Biochemist: The target is a DUF2007 domain-containing protein from Actinomycetota: MVVRIAIWSLFDSKTTRDELRESLADLDAPSAWLWNEGNERFGAVSFGGNQPEAFERARELIGRDPDAYEEFDAL

The starting antibody Fv, numbered sequentially along each chain, is: VH: EVKLVESGGGLVQPGGSRKLSCAASGFTFSYFGMAWVRQAPGKGPEWVAFISSKGNKKYYADTVTGRFTISRENAKNTLYLEMSSLRSEDTAMYYCARGTTASSAGKLLEYWGQGTSVTVSS VL: DVVMTQTPLSLPVSLGDQASISCRSSQSLLDSDGYNYLHWYLQKPGQSPKLLIYKASFRDSGVPDRFSGSGSGTDFTLKISRVEAEDLGVYFCSQSLEGPATFGGGTKLEIK

Structural biologist: All the structures and binding effects we discuss are computed predictions, not measurements.

Biochemist: The first trial changes heavy-chain threonine 101, which rests against target Glu19 from CDR-H3, to glycine. Is that positive, negative or null for affinity?

Structural biologist: Positive, by prediction, so this becomes the parent, the best design so far, on which trials build. Gly101 only grazes the target, but heavy-chain Thr100 gains a hydrogen bond to target Glu19, and light-chain Leu51 meets target Lys14. Heavy-chain Lys107 loses its salt bridge to that glutamate. Glycine's small size and flexibility probably let the loop settle better.

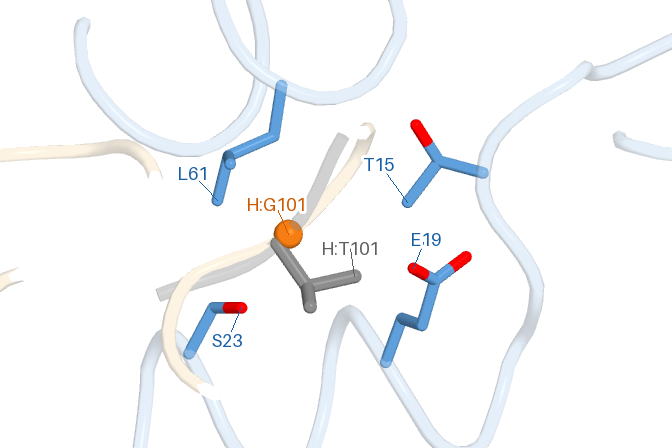
Heavy-chain threonine 101 (old, gray) to glycine (new, orange), with target Thr15, Glu19, Ser23 and Leu61 in blue. Each close-up shows one of several predicted models, with close polar atoms joined by dashes; the description keeps to bonds found in a majority of the models.

Biochemist: Heavy-chain leucine 108, also in CDR-H3, packs against target Lys14. Is a lysine variant a stronger binder?

Structural biologist: No, it's predicted to be much weaker, and the parent stays. No reliable binding arrangement emerges. The mutation plausibly spoils a nonpolar fit while bringing two positive charges together.

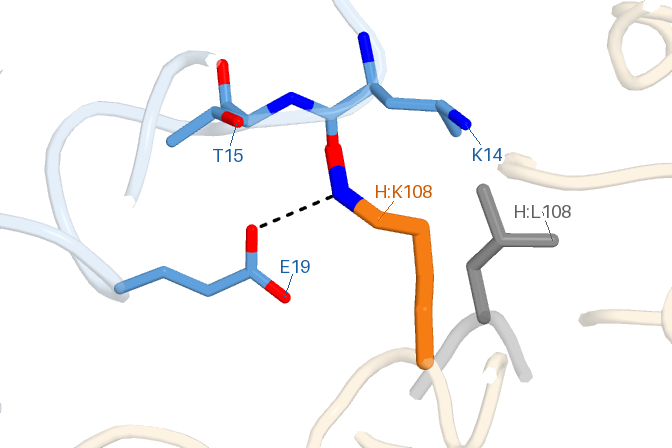
Heavy-chain leucine 108 to lysine, with target Lys14, Thr15 and Glu19.

Biochemist: Heavy-chain threonine 100 hydrogen-bonds to target Glu19 and, through its backbone, to target Thr15. How would you characterise changing it to tryptophan?

Structural biologist: Impaired binding is predicted, so it isn't kept. The ring lies against target Lys14, Thr15 and Leu61, but both bonds vanish, as does one from heavy-chain Ala102 to target Ser23. Extra packing apparently cannot replace those polar contacts.

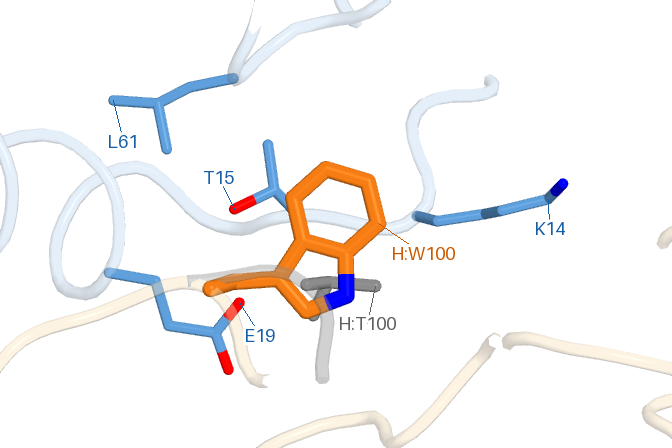
Heavy-chain threonine 100 to tryptophan, with target Lys14, Thr15, Glu19 and Leu61.

Biochemist: Next come heavy-chain phenylalanine 32 to glutamate, serine 104 to threonine and glutamate 110 to aspartate. Phe32, in CDR-H1, touches target Glu60 and Leu61, Ser104 has no steady partner, and Glu110 salt-bridges target Lys14. Which way, if any, does binding move?

Structural biologist: Sharply downward in the prediction, with no dependable pose, and the parent stands. Target Glu60 may repel the new glutamate, and aspartate may fall short of target Lys14, but the effects can't be separated.

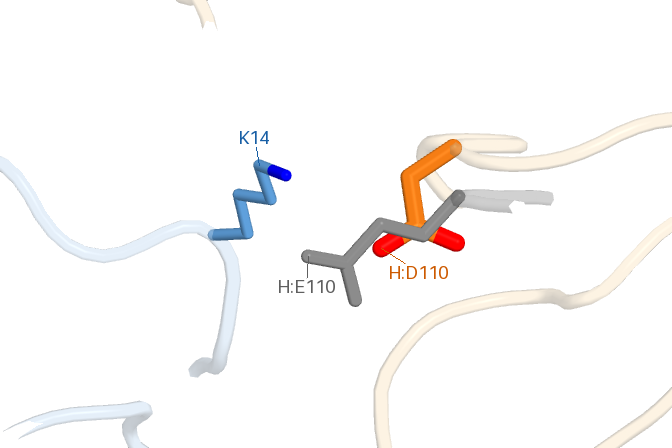
Heavy-chain glutamate 110 to aspartate, with target Lys14.

Biochemist: Heavy-chain alanine 102 touches target Ser23 and bonds to it through the backbone. Does mutation to glycine leave binding unchanged?

Structural biologist: Yes, essentially unchanged as modelled, so alanine stays. The packing goes, the bond survives, and heavy-chain Ser104 gains a hydrogen bond to target Glu22. The methyl group seems dispensable.

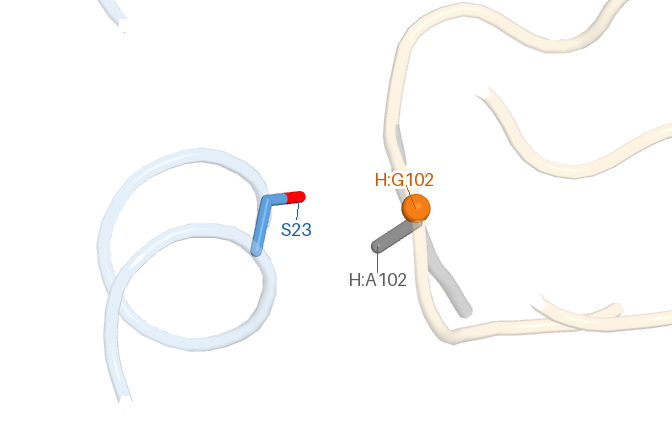
Heavy-chain alanine 102 to glycine, with target Ser23.

Biochemist: Take heavy-chain phenylalanine 32 to tyrosine, threonine 100 to arginine and leucine 108 to tyrosine. On the target, the first contacts Glu60 and Leu61, the second Thr15 and Glu19, the third Lys14. Should we expect improvement?

Structural biologist: No, expect a steep decline, and the parent holds. The complex is too uncertain to read contacts from. Each side chain grows, so crowding is possible, though no single mutation can be blamed.

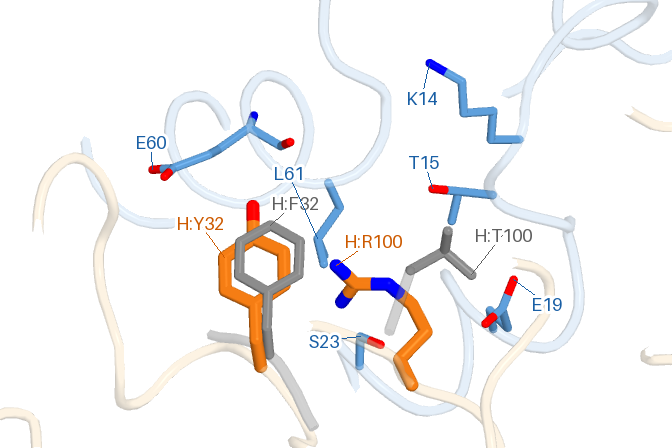
Heavy-chain threonine 100 to arginine and phenylalanine 32 to tyrosine, overlaid on the parent's pose, with target Thr15, Glu19, Glu60 and Leu61.

Biochemist: Light-chain tyrosine 35, in CDR-L1, packs against target Phe11 and Glu40, hydrogen-bonding to the former's backbone and to the latter. How do you rate mutating it to lysine?

Structural biologist: Positive for predicted affinity, and it becomes the parent. Lys35 keeps the backbone bond and forms a salt bridge with target Glu40. That acidic strand residue likely suits a positive partner better than a neutral ring.

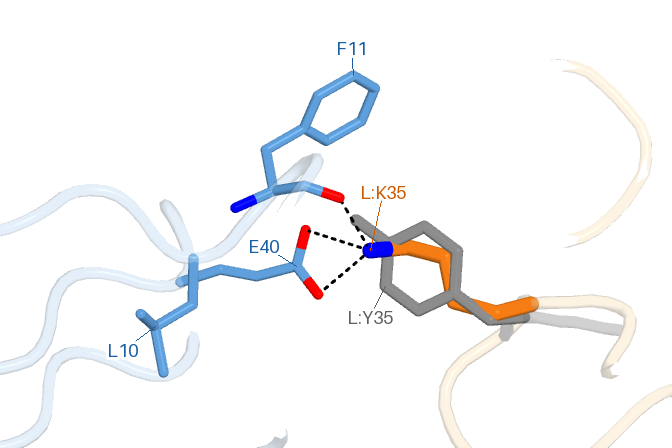
Light-chain tyrosine 35 to lysine, with target Leu10, Phe11 and Glu40.

Biochemist: Now heavy-chain tyrosine 31 goes to arginine, heavy-chain glutamate 110 to serine and light-chain phenylalanine 58 to tyrosine. On the target, Tyr31 lies against Arg57 and Glu60, Glu110 pairs with Lys14, and Phe58 covers Phe11 and Asp12. Is this a stronger binder?

Structural biologist: No, it's computed to be weaker and is dropped. Arg31 salt-bridges target Glu56 and Glu60 but sits near the target's like-charged Arg57. Tyr58 adds a bond to target Phe11's backbone, while Ser110 hardly reaches target Lys14. Repulsion and the lost salt bridge may outweigh the gains.

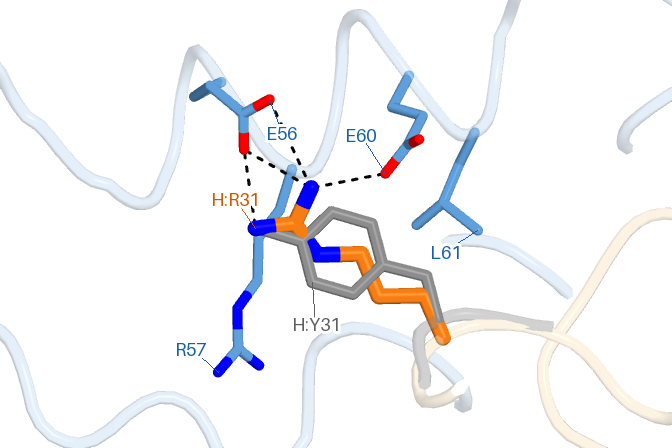
Heavy-chain tyrosine 31 to arginine, with target Glu56, Arg57 and Glu60.

Biochemist: Heavy-chain alanine 102, still touching and bonded to target Ser23, goes to glycine in this newer parent. What's the binding outcome?

Structural biologist: About the same predicted binding, so it isn't adopted. The backbone bond again persists, which probably explains the tolerance. Heavy-chain Lys107 now leans on target Glu19, while heavy-chain Ser104 lets go of it.

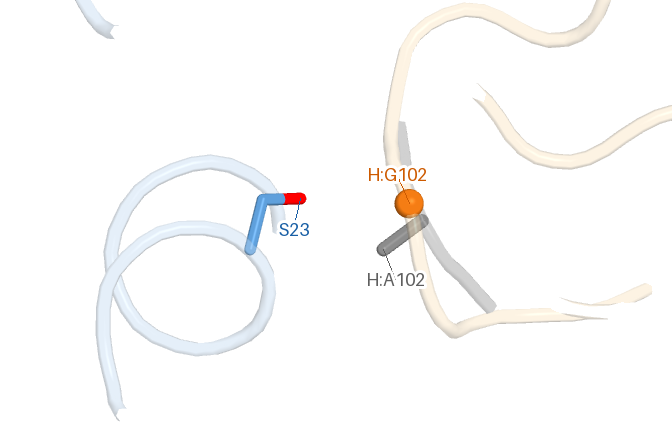
Heavy-chain alanine 102 to glycine, beside target Ser23.

Biochemist: Heavy-chain glycine 106 has no consistent target contact. In what direction, if any, would serine move binding?

Structural biologist: Predicted binding stays put, as does the parent. Ser106 touches and hydrogen-bonds to target Glu19, so the contacts don't explain the lack of benefit.

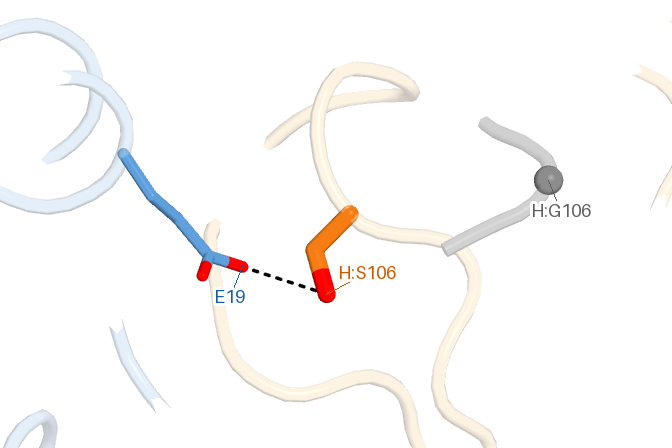
Heavy-chain glycine 106 to serine, with the parent overlaid on the new pose, beside target Glu19.

Biochemist: Consider heavy-chain alanine 102 to glycine, heavy-chain lysine 107 to serine and light-chain tyrosine 37 to serine. Ala102 contacts target Ser23, Lys107 brushes target Glu19, and Tyr37 rests on target Thr16. Is binding unchanged?

Structural biologist: No, modelled binding goes up, and all three enter the parent. Gly102 keeps its backbone bond, Ser107 hydrogen-bonds to target Glu19, and Ser37 has no steady partner. Among other shifts, light-chain Asp33 gains a salt bridge to target Arg17. Smaller side chains may let the loops reseat. Gly102 alone is neutral, so the others probably contribute, in unknown shares.

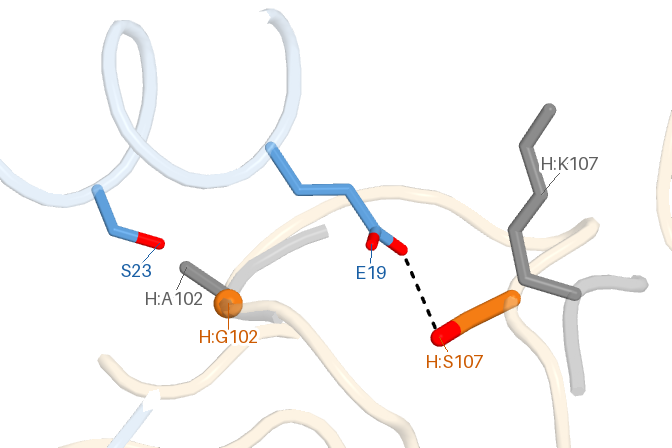
Heavy-chain alanine 102 to glycine and lysine 107 to serine, with target Glu19 and Ser23.

Biochemist: Suppose we introduce heavy-chain glycine 101 to proline, heavy-chain serine 107 to arginine and light-chain lysine 35 to tyrosine. Gly101 skims the target, Ser107 bonds to target Glu19, and Lys35 holds target Phe11 and Glu40. Should the binder improve?

Structural biologist: No, expect a large decline, so the parent remains. Pro101 presses against target Thr15, Glu19 and Leu61, Arg107 finds no stable partner, and Tyr35 trades the salt bridge for a hydrogen bond and packing. Heavy-chain Thr100 loses its backbone bond to target Thr15. A stiffened CDR-H3 could be part of the cause.

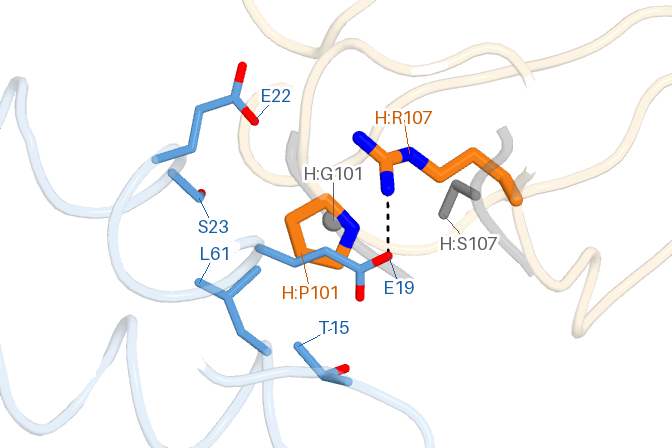
Heavy-chain glycine 101 to proline and serine 107 to arginine, with target Thr15, Glu19 and Leu61.

Biochemist: Another trial combines light-chain lysine 35 to tyrosine, at target Phe11 and Glu40, with mutations at two sites lacking steady contacts: heavy-chain alanine 105 to proline and light-chain alanine 101 to isoleucine. Positive, negative or null?

Structural biologist: Negative, the prediction says, and none is kept. Tyr35 hydrogen-bonds to target Glu40 without pairing charges, and heavy-chain Lys57 loses a salt bridge to target Glu22. That fits the earlier preference for lysine, though the other mutations may matter too.

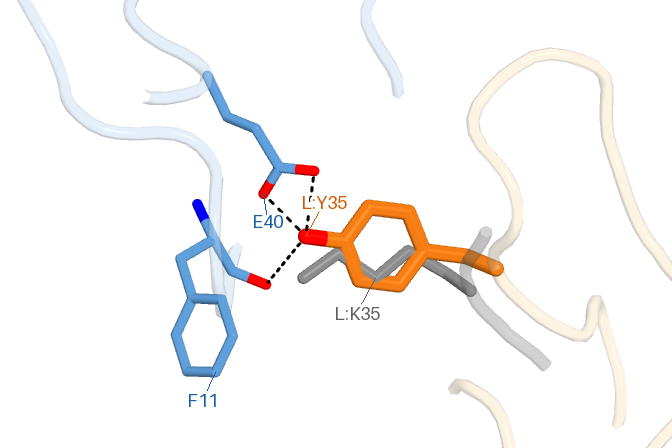
Light-chain lysine 35 to tyrosine, with target Phe11 and Glu40.

Biochemist: What about heavy-chain serine 107 to lysine, with light-chain lysine 35 to arginine and lysine 55 to serine? Their target partners are Glu19 for the first, Phe11 and Glu40 for the second, and Ser13 and Lys14 for the third. Is that variant stronger?

Structural biologist: No, it's predicted to be weaker, leaving the parent in place. Lys107 scarcely meets target Glu19, Ser55 disengages, and Arg35 bonds to the backbone of target Leu10 and Ser13 with no salt bridge. Any of these losses might contribute.

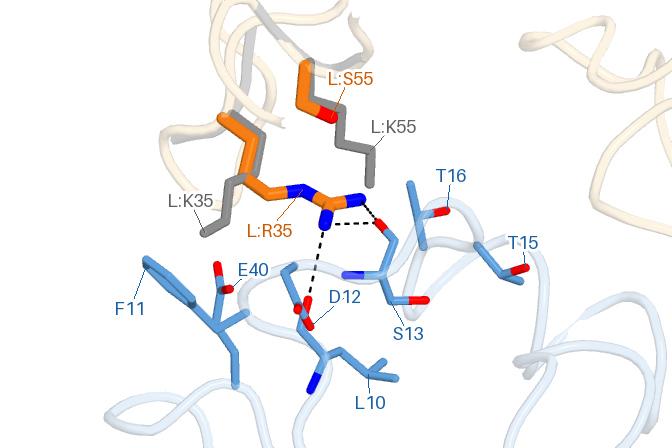
Light-chain lysine 35 to arginine and lysine 55 to serine, with target Leu10, Phe11, Ser13 and Glu40.

Biochemist: Characterise heavy-chain threonine 100 to valine, heavy-chain leucine 108 to proline and light-chain phenylalanine 58 to methionine. Thr100 engages target Lys14, Thr15 and Glu19, Leu108 touches target Lys14, and Phe58 covers target Phe11 and Asp12.

Structural biologist: Severely impaired binding, as computed, so the parent is retained. Val100 keeps only packing with target Thr15, Pro108 still touches target Lys14, and Met58 loses target Phe11. Valine's missing hydroxyl and proline's constrained backbone are both plausible causes.

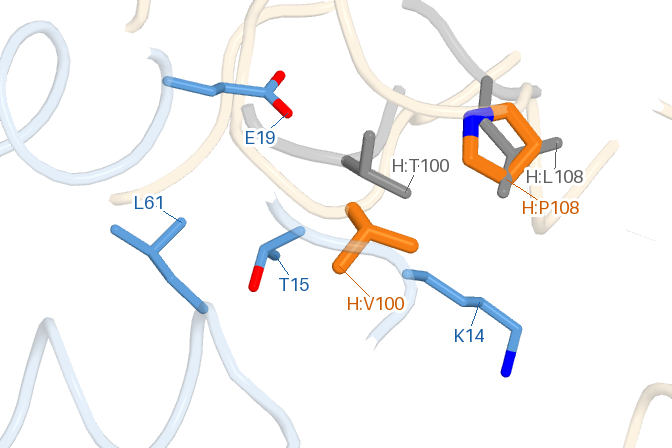
Heavy-chain threonine 100 to valine and leucine 108 to proline, with target Lys14, Thr15 and Glu19.

Biochemist: Now take heavy-chain phenylalanine 27 to leucine, threonine 100 to tryptophan and glutamate 110 to arginine. Phe27 just brushes target Glu60, Thr100 bonds to target Thr15 and Glu19, and Glu110 pairs with target Lys14. Does binding stay unchanged?

Structural biologist: No, predicted binding falls a long way, and the set is discarded. There's no trustworthy pose to inspect. Arginine probably repels target Lys14, and the tryptophan is already unfavorable alone in an earlier parent.

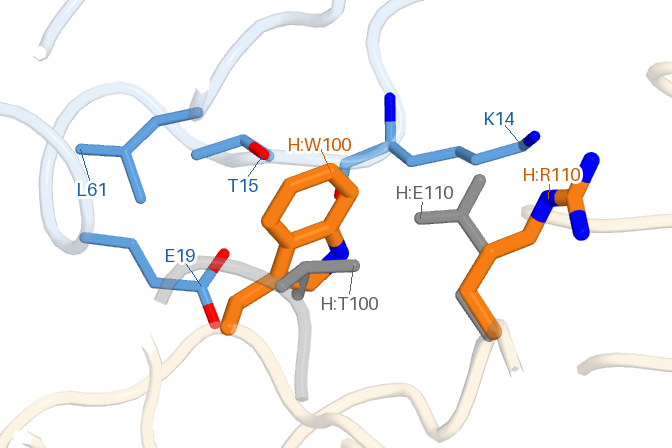
Heavy-chain threonine 100 to tryptophan and glutamate 110 to arginine, overlaid on the parent's pose, with target Lys14, Thr15 and Glu19.

Biochemist: Light-chain aspartate 60, in CDR-L2, also salt-bridges target Lys14. Should we expect improvement from glycine there?

Structural biologist: No, expect a decline, so aspartate stays. Gly60 makes no lasting contact. As a lone mutation, it suggests this charge pair matters even with heavy-chain Glu110 present.

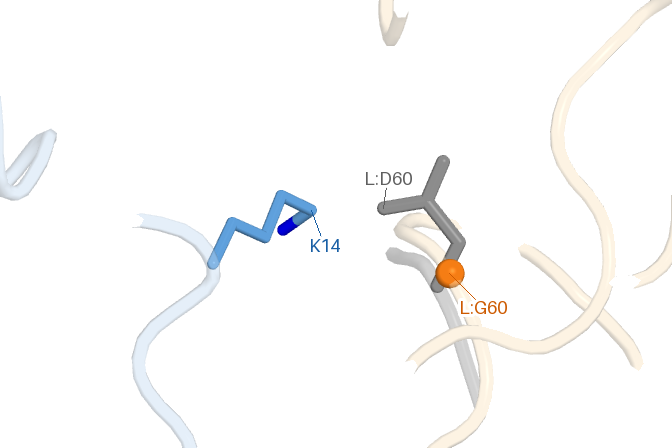
Light-chain aspartate 60 to glycine, with target Lys14.

Biochemist: And how do you rate light-chain aspartate 60 to tyrosine, at that same salt bridge?

Structural biologist: Strongly negative for predicted affinity, and it isn't kept. No convincing complex emerges. Tyrosine removes the charge as glycine does, and its bulk may also crowd the site.

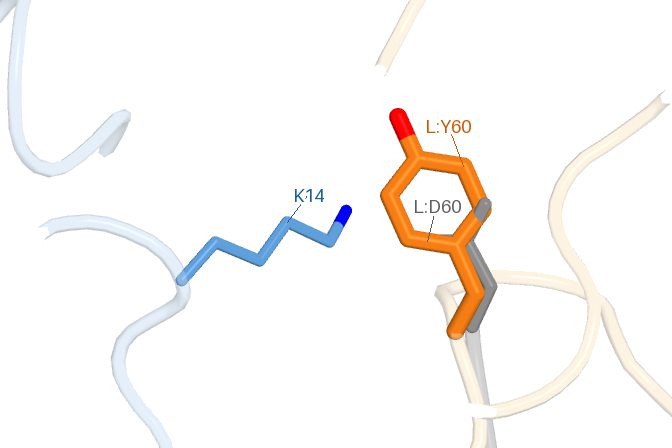
Light-chain aspartate 60 to tyrosine, overlaid on the parent's pose, with target Lys14.

Biochemist: Which design comes out best overall?

Structural biologist: The one carrying heavy-chain Gly101, Gly102 and Ser107 with light-chain Lys35 and Ser37. It's predicted to bind far better than the start, with moderate confidence in its interface: VH: EVKLVESGGGLVQPGGSRKLSCAASGFTFSYFGMAWVRQAPGKGPEWVAFISSKGNKKYYADTVTGRFTISRENAKNTLYLEMSSLRSEDTAMYYCARGTGGSSAGSLLEYWGQGTSVTVSS VL: DVVMTQTPLSLPVSLGDQASISCRSSQSLLDSDGKNSLHWYLQKPGQSPKLLIYKASFRDSGVPDRFSGSGSGTDFTLKISRVEAEDLGVYFCSQSLEGPATFGGGTKLEIK

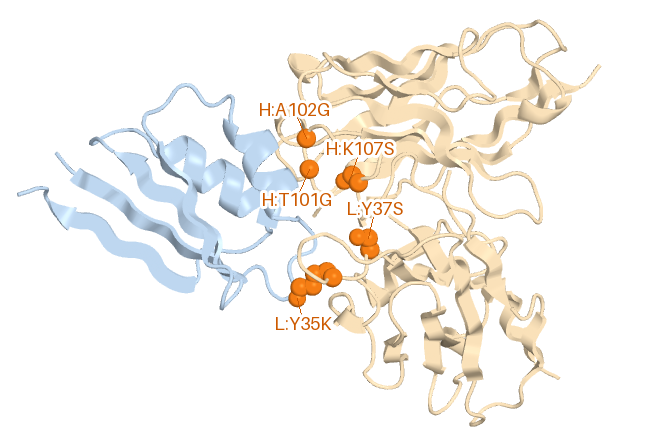
The whole final complex, with the target pale blue, the binder pale orange and side chains that differ from the start as orange spheres.

Biochemist: So what does this target want from a binder?

Structural biologist: The predictions favor surrounding target Lys14 with acids, heavy-chain Glu110 and light-chain Asp60, plus nonpolar packing from heavy-chain Leu108. Along the target helix bearing Glu19 and Ser23, they favor a compact CDR-H3, with small hydroxyl side chains at heavy-chain 100 and 107, glycine at 101, and glycine or alanine at 102.

Target Glu40 is best matched by lysine at light-chain 35. Light-chain Tyr54, Lys55 and Phe58 hold the target loop from Phe11 to Lys14, and heavy-chain Tyr31 and Phe32 cover the target helix around Glu60, though no trial isolates their contributions.

The predictions argue against removing an acid or adding positive charge beside target Lys14, and against bulk at heavy-chain 100. Prolines in CDR-H3 also look risky, although they appear only alongside other mutations.